The target was the glutaredoxin domain of monothiol glutaredoxin-S11 from Oryza sativa subsp. japonica.

Target sequence: NKRLEQLVNSHPVFLFMKGTPEQPRCGFSRKVVDVLKQEGVEFGSFDILTDNDVREGMKKFSNWPTFPQLYCKGELLGGCDIVIAMHESGELKDVFKEHNIPL

Starting minibinder sequence: GEEELIEELREELRELLEERREAMKHPVFEGITEQDFLDHFQDQLEVAYEIAKDTASEEEIREIFRELLKAFIEYFDRMYEAAKAEEAARSQ

Predicted complex (target, then binder):
């Protein structure tokens, strides 16, 4: 769990995903990357396909079984569906602003 | 075991998604492939198996998996119907 906490907190906005932002390996992961790019936010990421311990650990750590998983200041915002809904409603921008995330 | 049961349920999902191939063309699912849905579902099954494996029989776990499959498909159908309803409301 110490490694998982270090990853989650390594950047104010952090995405656990399948693949990389440059080459997403899953449509769900790609959609979240696209939302973050549209929001203009910088983010860190981890390709869970490269490390099964991180993949399985994050499912338990977050109590969320699927990927992507988007974190802001160490708190899980949600997976693909939730992040898209927050983006469309404007809530995602409000959360980033509340946490002083540069846009 | 786990692998065989997961494969069984993945195949059932594949058949249900084939029945919905026209719905999958809808913009709400753009960029999401059949494989993406199958892999996403498998992630859910793997967590469910891990939780249940020490306290439930294989038959009980299969029943849990079938309930997850039902929920997954119901969610898919609701996303599609909500997108269709939103399109209809917007054209009013």
């Amino acid at each position: 769990n110490k490694r998982l906490e270090q990853l989650v907190n390594s950047h104010p906005v952090f995405l656990f995903m399948k693949g990389t932002p440059e080459q997403p390996r899953c449509g769900f992961s790609r959609k979240v990357v696209d939302v973050l790019k549209q929001e203009g936010v910088e983010f860190g990421s981890f390709d869970i396909l490269t490390d099964n311990d991180v993949r399985e650990g994050m499912k338990k750590f977050s109590n969320w079984p699927t990927f992507p998983q988007l974190y802001c200041k160490g708190e899980l915002l949600g997976g693909c569906d939730i992040v898209i809904a927050m983006h469309e409603s404007g809530e995602l921008k409000d959360v980033f602003k509340e946490h002083n995330i540069p846009l | 075991g786990e692998e065989e049961l997961i494969e069984e349920l993945r195949e059932e999902l594949r058949e249900l998604l084939e029945e919905r191939r026209e719905a999958m063309k809808h913009p709400v699912f753009e960029g999401i492939t059949e494989q993406d849905f199958l892999d996403h579902f498998q992630d859910q099954l793997e967590v469910a198996y891990e939780i249940a494996k020490d306290t439930a029989s294989e038959e009980e776990i299969r029943e849990i998996f079938r309930e997850l499959l039902k929920a997954f498909i119901e969610y898919f159908d609701r996303m599609y119907e909500a997108a269709k309803a939103e399109e209809a409301a917007r054209s009013q």

Every structure and every effect on binding described here was predicted by computation, not measured.

The first candidate put tyrosine in place of the binder's Asp36 and isoleucine in place of Phe37, both in helix 2. Both original residues lay against the target's Phe28, and Asp36 also touched its Cys26 and hydrogen-bonded to the backbone of its Gly27. The result was a large predicted loss, and the starting sequence remained the working design. The mutant could not be placed reliably on the target. Losing a short hydrogen-bonding side chain, an aromatic neighbour for Phe28, or both may have been responsible.

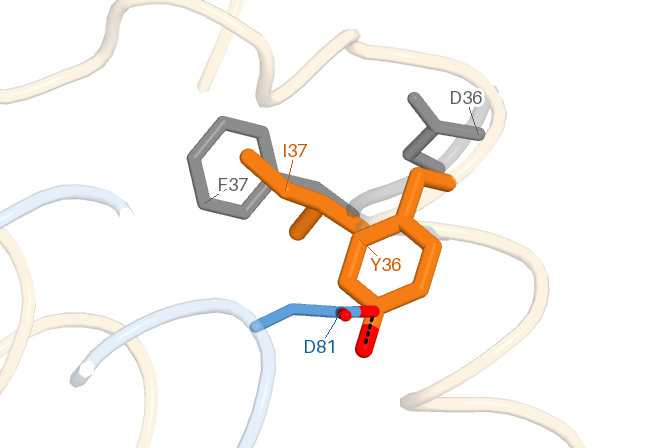
Tyrosine and isoleucine in place of Asp36 and Phe37, with the old binder overlaid on the new pose, old side chains gray, new ones orange and the target's Asp81 blue. Each close-up shows one of several predicted models, with close polar atoms joined by dashes; the discussion ignores those that don't recur across predictions.

Next came lysine in place of Glu2 in helix 1 and asparagine in place of Ala82 in helix 3, neither site being in regular contact with the target. The modelled interaction got weaker. The new residues also stayed clear, but elsewhere the binder's loop rearranged its backbone hydrogen bonds, and its Tyr75 lost a hydrogen bond to the target's Asp81. The effect was presumably indirect.

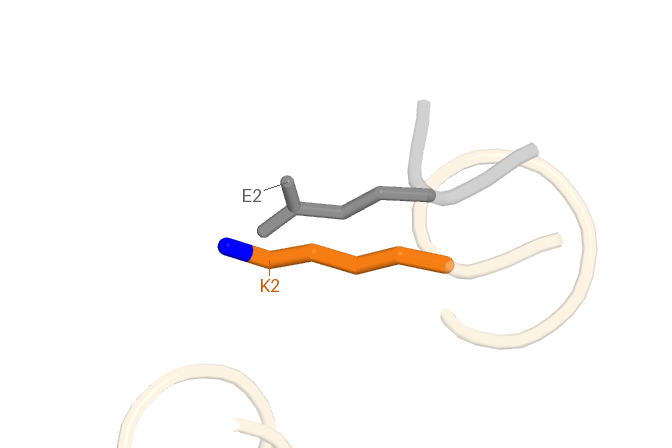
Lysine in place of Glu2, with no target residue near enough to draw.

Leucine was then tried in place of both Glu30, a loop residue whose backbone bonded to the target's Lys31, and Gln44, which rested in helix 2 against the target's Pro65 and Thr66. This candidate was predicted to bind far more weakly. The backbone of Leu30 bonded to the target's Arg30 instead, Leu44 reached only Pro65, and the binder's Tyr75 again lost its hydrogen bond. The binder may have been seated differently, through either mutation or both.

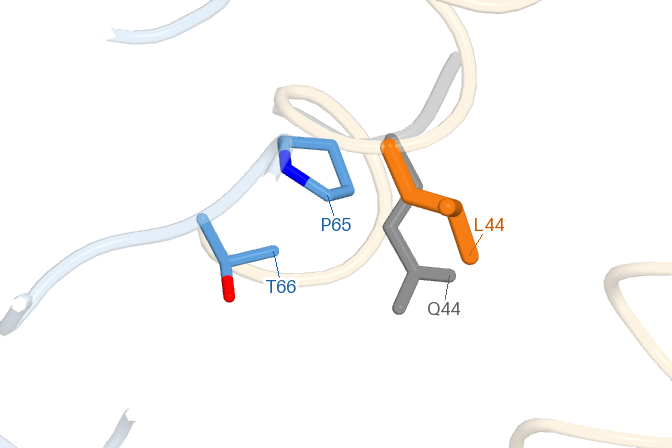
Leucine in place of Gln44, beside the target's Pro65 and Thr66.

Another helix 2 candidate carried glutamine in place of Asp39 and glutamate in place of Asp43. Asp39 only grazed the target's Lys18, whereas Asp43 formed salt bridges with the target's Lys18, Arg55 and Lys59 and fitted against Lys59 and Thr66. A large predicted loss followed. Gln39 still grazed Lys18, and Glu43 kept the bridges to Lys18 and Arg55 but lost hold of Lys59 and Thr66. Glutamate has aspartate's charge with an extra methylene, so this basic cluster may select for length as well, although removing the charge at position 39 could also have mattered.

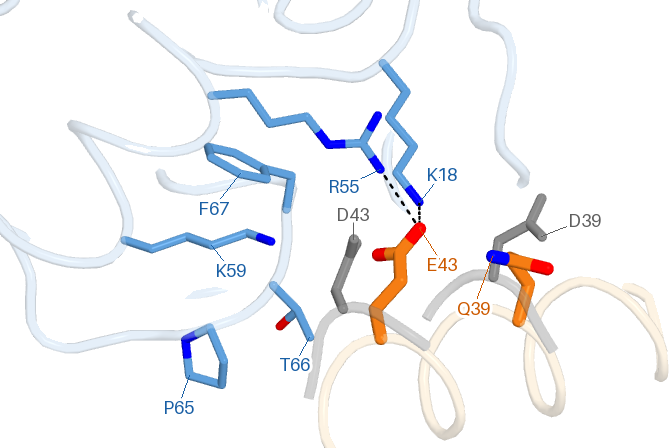
Glutamate in place of Asp43 and glutamine in place of Asp39, with target residues including Lys18, Arg55 and Lys59.

Methionine in place of the same salt-bridging Asp43 was paired with tryptophan in place of the binder's Val28, a loop residue that brushed the target's Lys31. The modelled interaction became much weaker, and no dependable bound arrangement emerged. A neutral methionine cannot balance a cluster of positive charges, which offered a likely reason, though the bulky tryptophan was not tested separately.

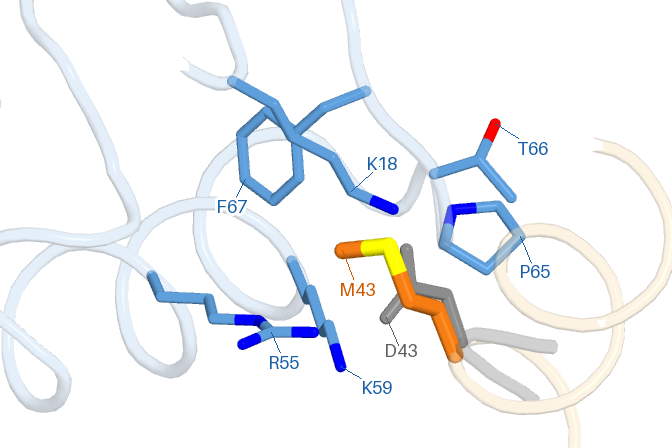
Methionine in place of Asp43, with the target's Lys18, Arg55, Lys59 and neighbouring residues.

The next candidate had isoleucine in place of Gln44 and threonine in place of Val47. In helix 2, Gln44 had touched the target's Pro65 and Thr66, and Val47 its Lys59 and Pro65. The pair was predicted to strengthen binding and entered the working design. Ile44 now lay against Thr66 and Thr47 against Pro65. Compact, beta-branched side chains may suit this target loop, but no contact was added that would explain the gain or assign it to one mutation.

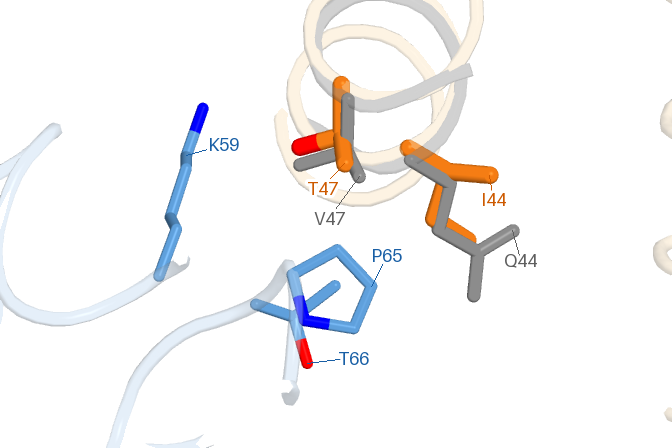
Isoleucine in place of Gln44 and threonine in place of Val47, with the target's Lys59, Pro65 and Thr66.

Tryptophan was then put in place of both Ile32 and Asp36. From the binder's loop, Ile32 leaned on the target's Phe28 and Lys31, while Asp36 engaged the target from Cys26 to Phe28. The predicted loss was large, and the binder's position on the target became uncertain. Two indole rings were probably too much for a site fitted by smaller side chains, and tryptophan cannot accept a backbone hydrogen bond as aspartate can.

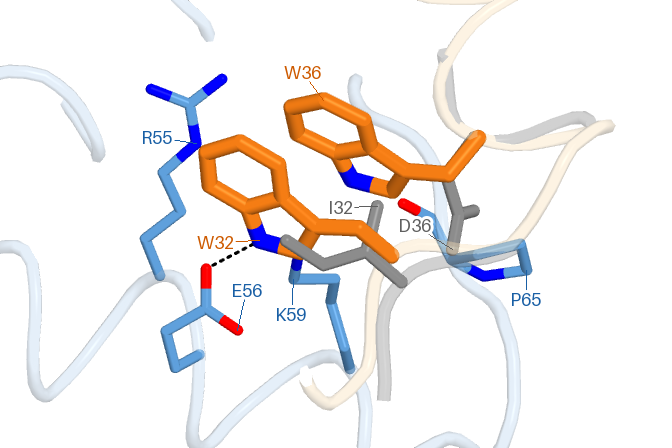
Tryptophan in place of Ile32 and Asp36, with the old binder overlaid on the new pose and the target's Arg55, Glu56, Lys59 and Pro65 drawn.

Isoleucine in place of Phe37 returned, now with asparagine in place of His40. Both helix 2 rings had touched the target's Phe28, and His40 also its Thr66. This candidate was predicted to bind more weakly than the working design. The replacements kept the same partners, while the binder's Asp43 slipped away from Thr66. Smaller, nonaromatic side chains may have covered Phe28 less well.

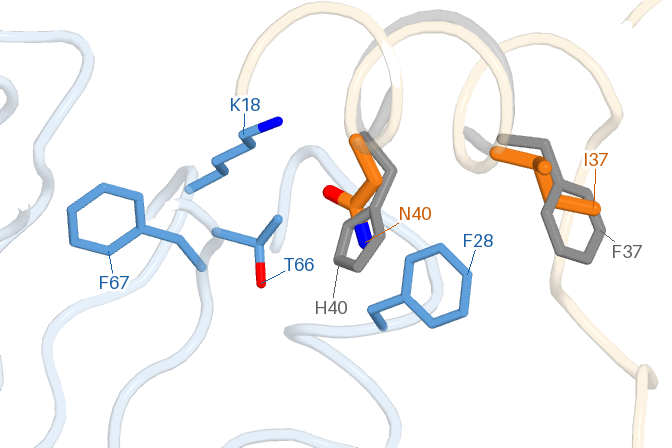
Asparagine in place of His40 and isoleucine in place of Phe37, with the target's Lys18, Phe28, Thr66 and Phe67.

Asparagine in place of His40, the neighbour of the target's Phe28 and Thr66, was also combined with isoleucine in place of Leu9, a helix 1 residue outside the interface. Again the modelled interaction got weaker. Asn40 reached both of histidine's partners, and Ile9 had none. Two losses sharing a mutation cast suspicion on asparagine, perhaps too short to fill this space well, though it was never tried alone.

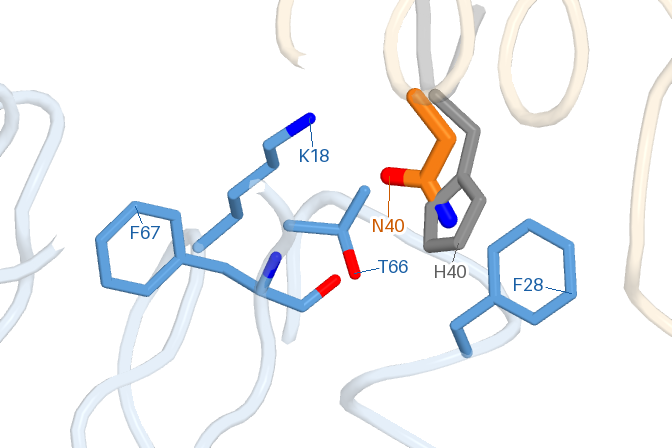
Asparagine in place of His40, near the target's Lys18, Phe28, Thr66 and Phe67.

Valine in place of Ile32, which touched the target's Phe28 and Lys31, came with leucine in place of Ile61, a helix 3 residue without a target partner. The outcome was probably a predicted loss. Val32 kept both contacts and also reached the target's Gly27, while Leu61 stayed out of the interface, so the contacts offered no clear explanation.

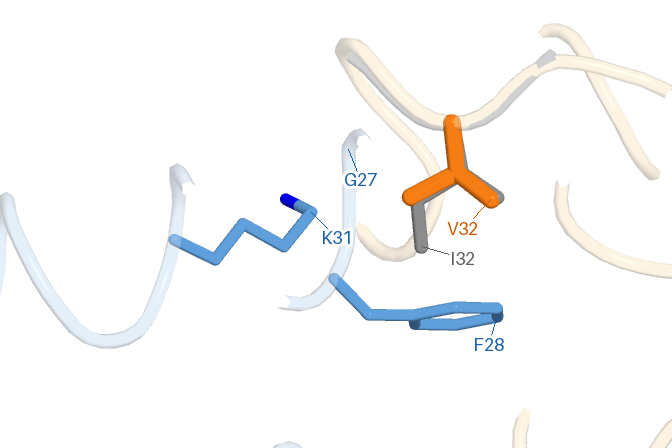
Valine in place of Ile32, beside the target's Gly27, Phe28 and Lys31.

The following candidate put lysine in place of Ile51 in helix 2 and histidine in place of Tyr75 in helix 3. Ile51 had no lasting target contact, and Tyr75 hydrogen-bonded to the target's Asp81. The modelled interaction got stronger, and both mutations were carried forward. Lys51 made a new hydrogen bond to the target's Asn63, His75 preserved the bond to Asp81, and the binder's Ile44 picked up the target's Pro65. A long side chain offering a donor where isoleucine had none was a plausible benefit, but the mutations were not separated.

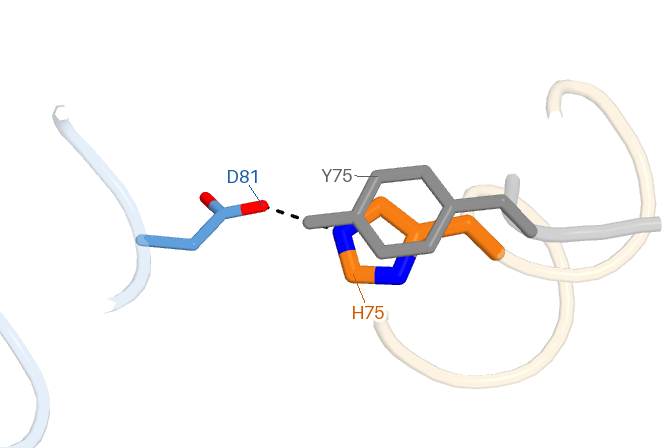
Histidine in place of Tyr75, with the target's Asp81.

Alanine in place of Leu16 in helix 1 and glycine in place of Ala83 in helix 3 altered two sites off the interface. Together they were predicted to weaken binding. Neither new residue engaged the target, yet the binder's Lys51 and Ile44 parted from the target's Asn63 and Pro65, respectively. Trimming a leucine or putting flexible glycine in a helix may have loosened the scaffold supporting those contacts.

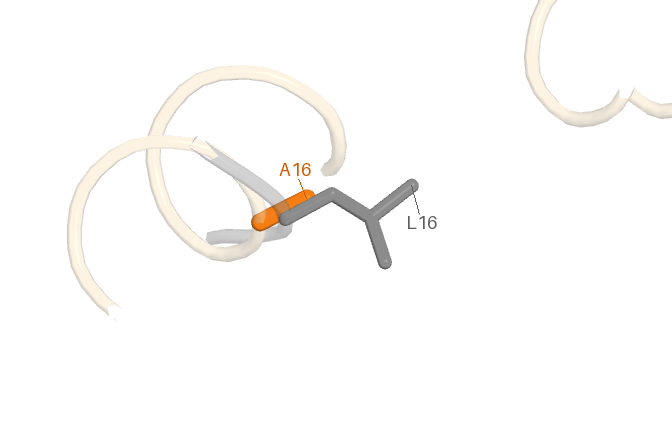
Alanine in place of Leu16, with no target residue within drawing range.

Glycine in place of Ala83 was next paired with tyrosine in place of Phe72, another helix 3 residue lacking a regular target partner. Predicted binding was about the same, and the working design was kept. Tyr72 just brushed the target's Phe28, Gly83 stayed clear, and the binder's His40 gained a hydrogen bond to the target's Thr66, apparently to little net effect.

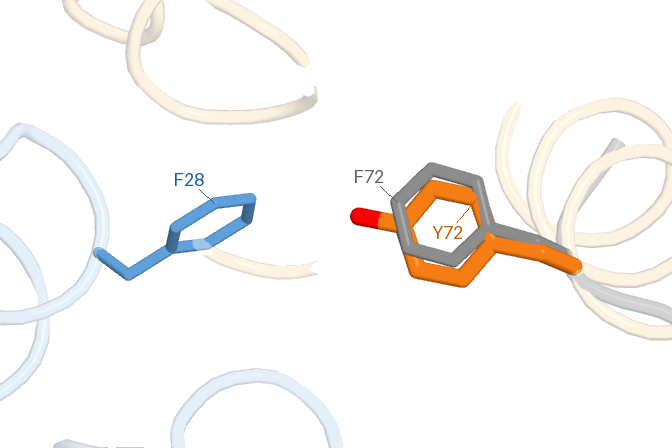
Tyrosine in place of Phe72, with the target's Phe28.

Another candidate had leucine in place of the binder's Val28, which skimmed the target's Lys31, and tyrosine back in place of His75, which bonded to the target's Asp81. The modelled interaction was essentially unchanged, and neither mutation was retained. Leu28 remained marginal, while Tyr75 both bonded to Asp81 and lay against it. Either ring seemed able to serve there, hinting that the earlier gain owed more to Lys51.

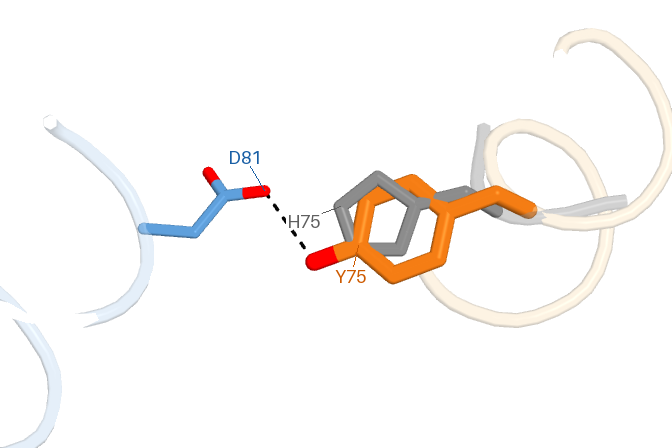
Tyrosine in place of His75, next to the target's Asp81.

Glutamine in place of His40, which lay against the target's Phe28 and Thr66, was tried with lysine in place of Asp54, a binder loop residue off the interface. There was no appreciable predicted gain or loss. Gln40 kept both contacts and Lys54 found no partner. Being longer than asparagine, glutamine may better match histidine's reach, which suggested that a ring was not essential here.

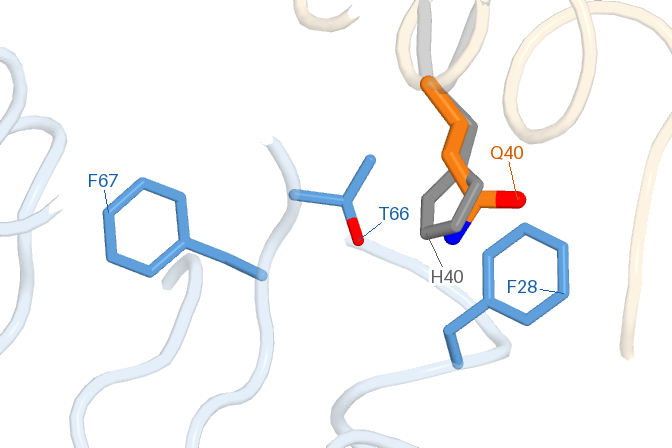
Glutamine in place of His40, with the target's Phe28, Thr66 and Phe67.

The same glutamine in place of His40 was then combined with glycine in place of the noncontacting Asp54. Predicted binding again held level, leaving the working design as it was. Gln40 still touched the target's Phe28 and Thr66, and Gly54 stayed clear. Position 54 appeared to tolerate very different residues.

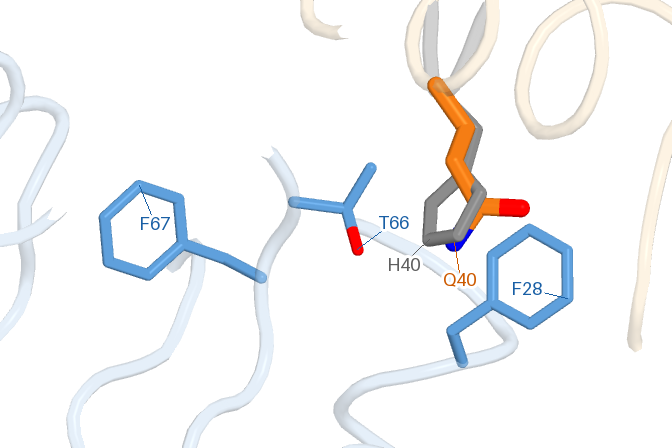
Glutamine in place of His40, alongside Phe28, Thr66 and Phe67 of the target.

In helix 3, lysine was put in place of Met79, which rested against the target's Asp81, and glycine in place of Ala83, which had no target partner. This candidate was predicted to bind more tightly and became the working design. Lys79 kept the close contact with Asp81 and added a salt bridge to it, while Gly83 remained outside the interface. Lysine resembles methionine in its long, flexible chain but ends in a charge that complements aspartate. That was the likelier source of the gain, since glycine had accompanied no gain before, although lysine was not tested alone.

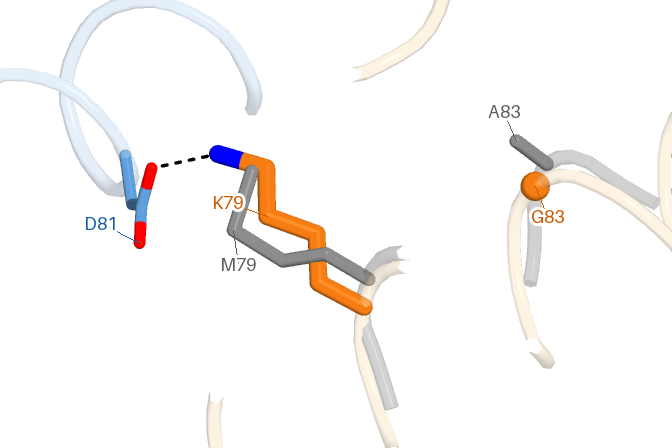
Lysine in place of Met79 and glycine in place of Ala83, with the target's Asp81.

This last candidate was the best overall. Carrying Ile44, Thr47, Lys51, His75, Lys79 and Gly83, it was predicted to bind far more tightly than the start.

Final sequence: GEEELIEELREELRELLEERREAMKHPVFEGITEQDFLDHFQDILETAYEKAKDTASEEEIREIFRELLKAFIEHFDRKYEAGKAEEAARSQ

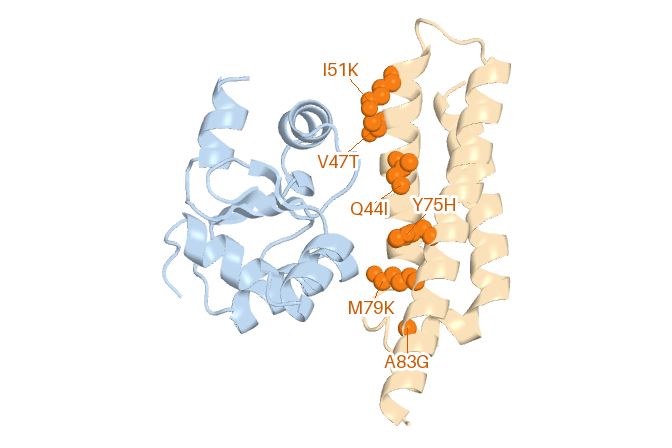
The whole final complex, with the target pale blue, the binder pale orange and the side chains that differ from the start as orange spheres.

The predictions favored a binder that covered the target's Phe28 with Ile32, Phe37 and His40, while Asp36 hydrogen-bonded to the adjacent target backbone. Glutamine appeared acceptable at position 40. They also favored a short acidic side chain at position 43, where aspartate met the target's Lys18, Arg55 and Lys59 together, with the binder's Glu46 also pairing with Lys59. Around this core, the preferred binder set beta-branched Ile44 and Thr47 against the target's Pro65 and Thr66, reached the target's Asn63 with a long donor at position 51, and met the target's Asp81 with histidine or tyrosine at 75 and lysine at 79.

Because mutations came in pairs, the warnings were provisional. The predictions went against candidates with bulky aromatics at binder positions 32 and 36, a longer or neutral residue at 43, isoleucine at 37, asparagine at 40, or leucines at both 30 and 44. They also favored care away from the interface, where some changes in the supporting helices weakened the modelled interaction without touching the target.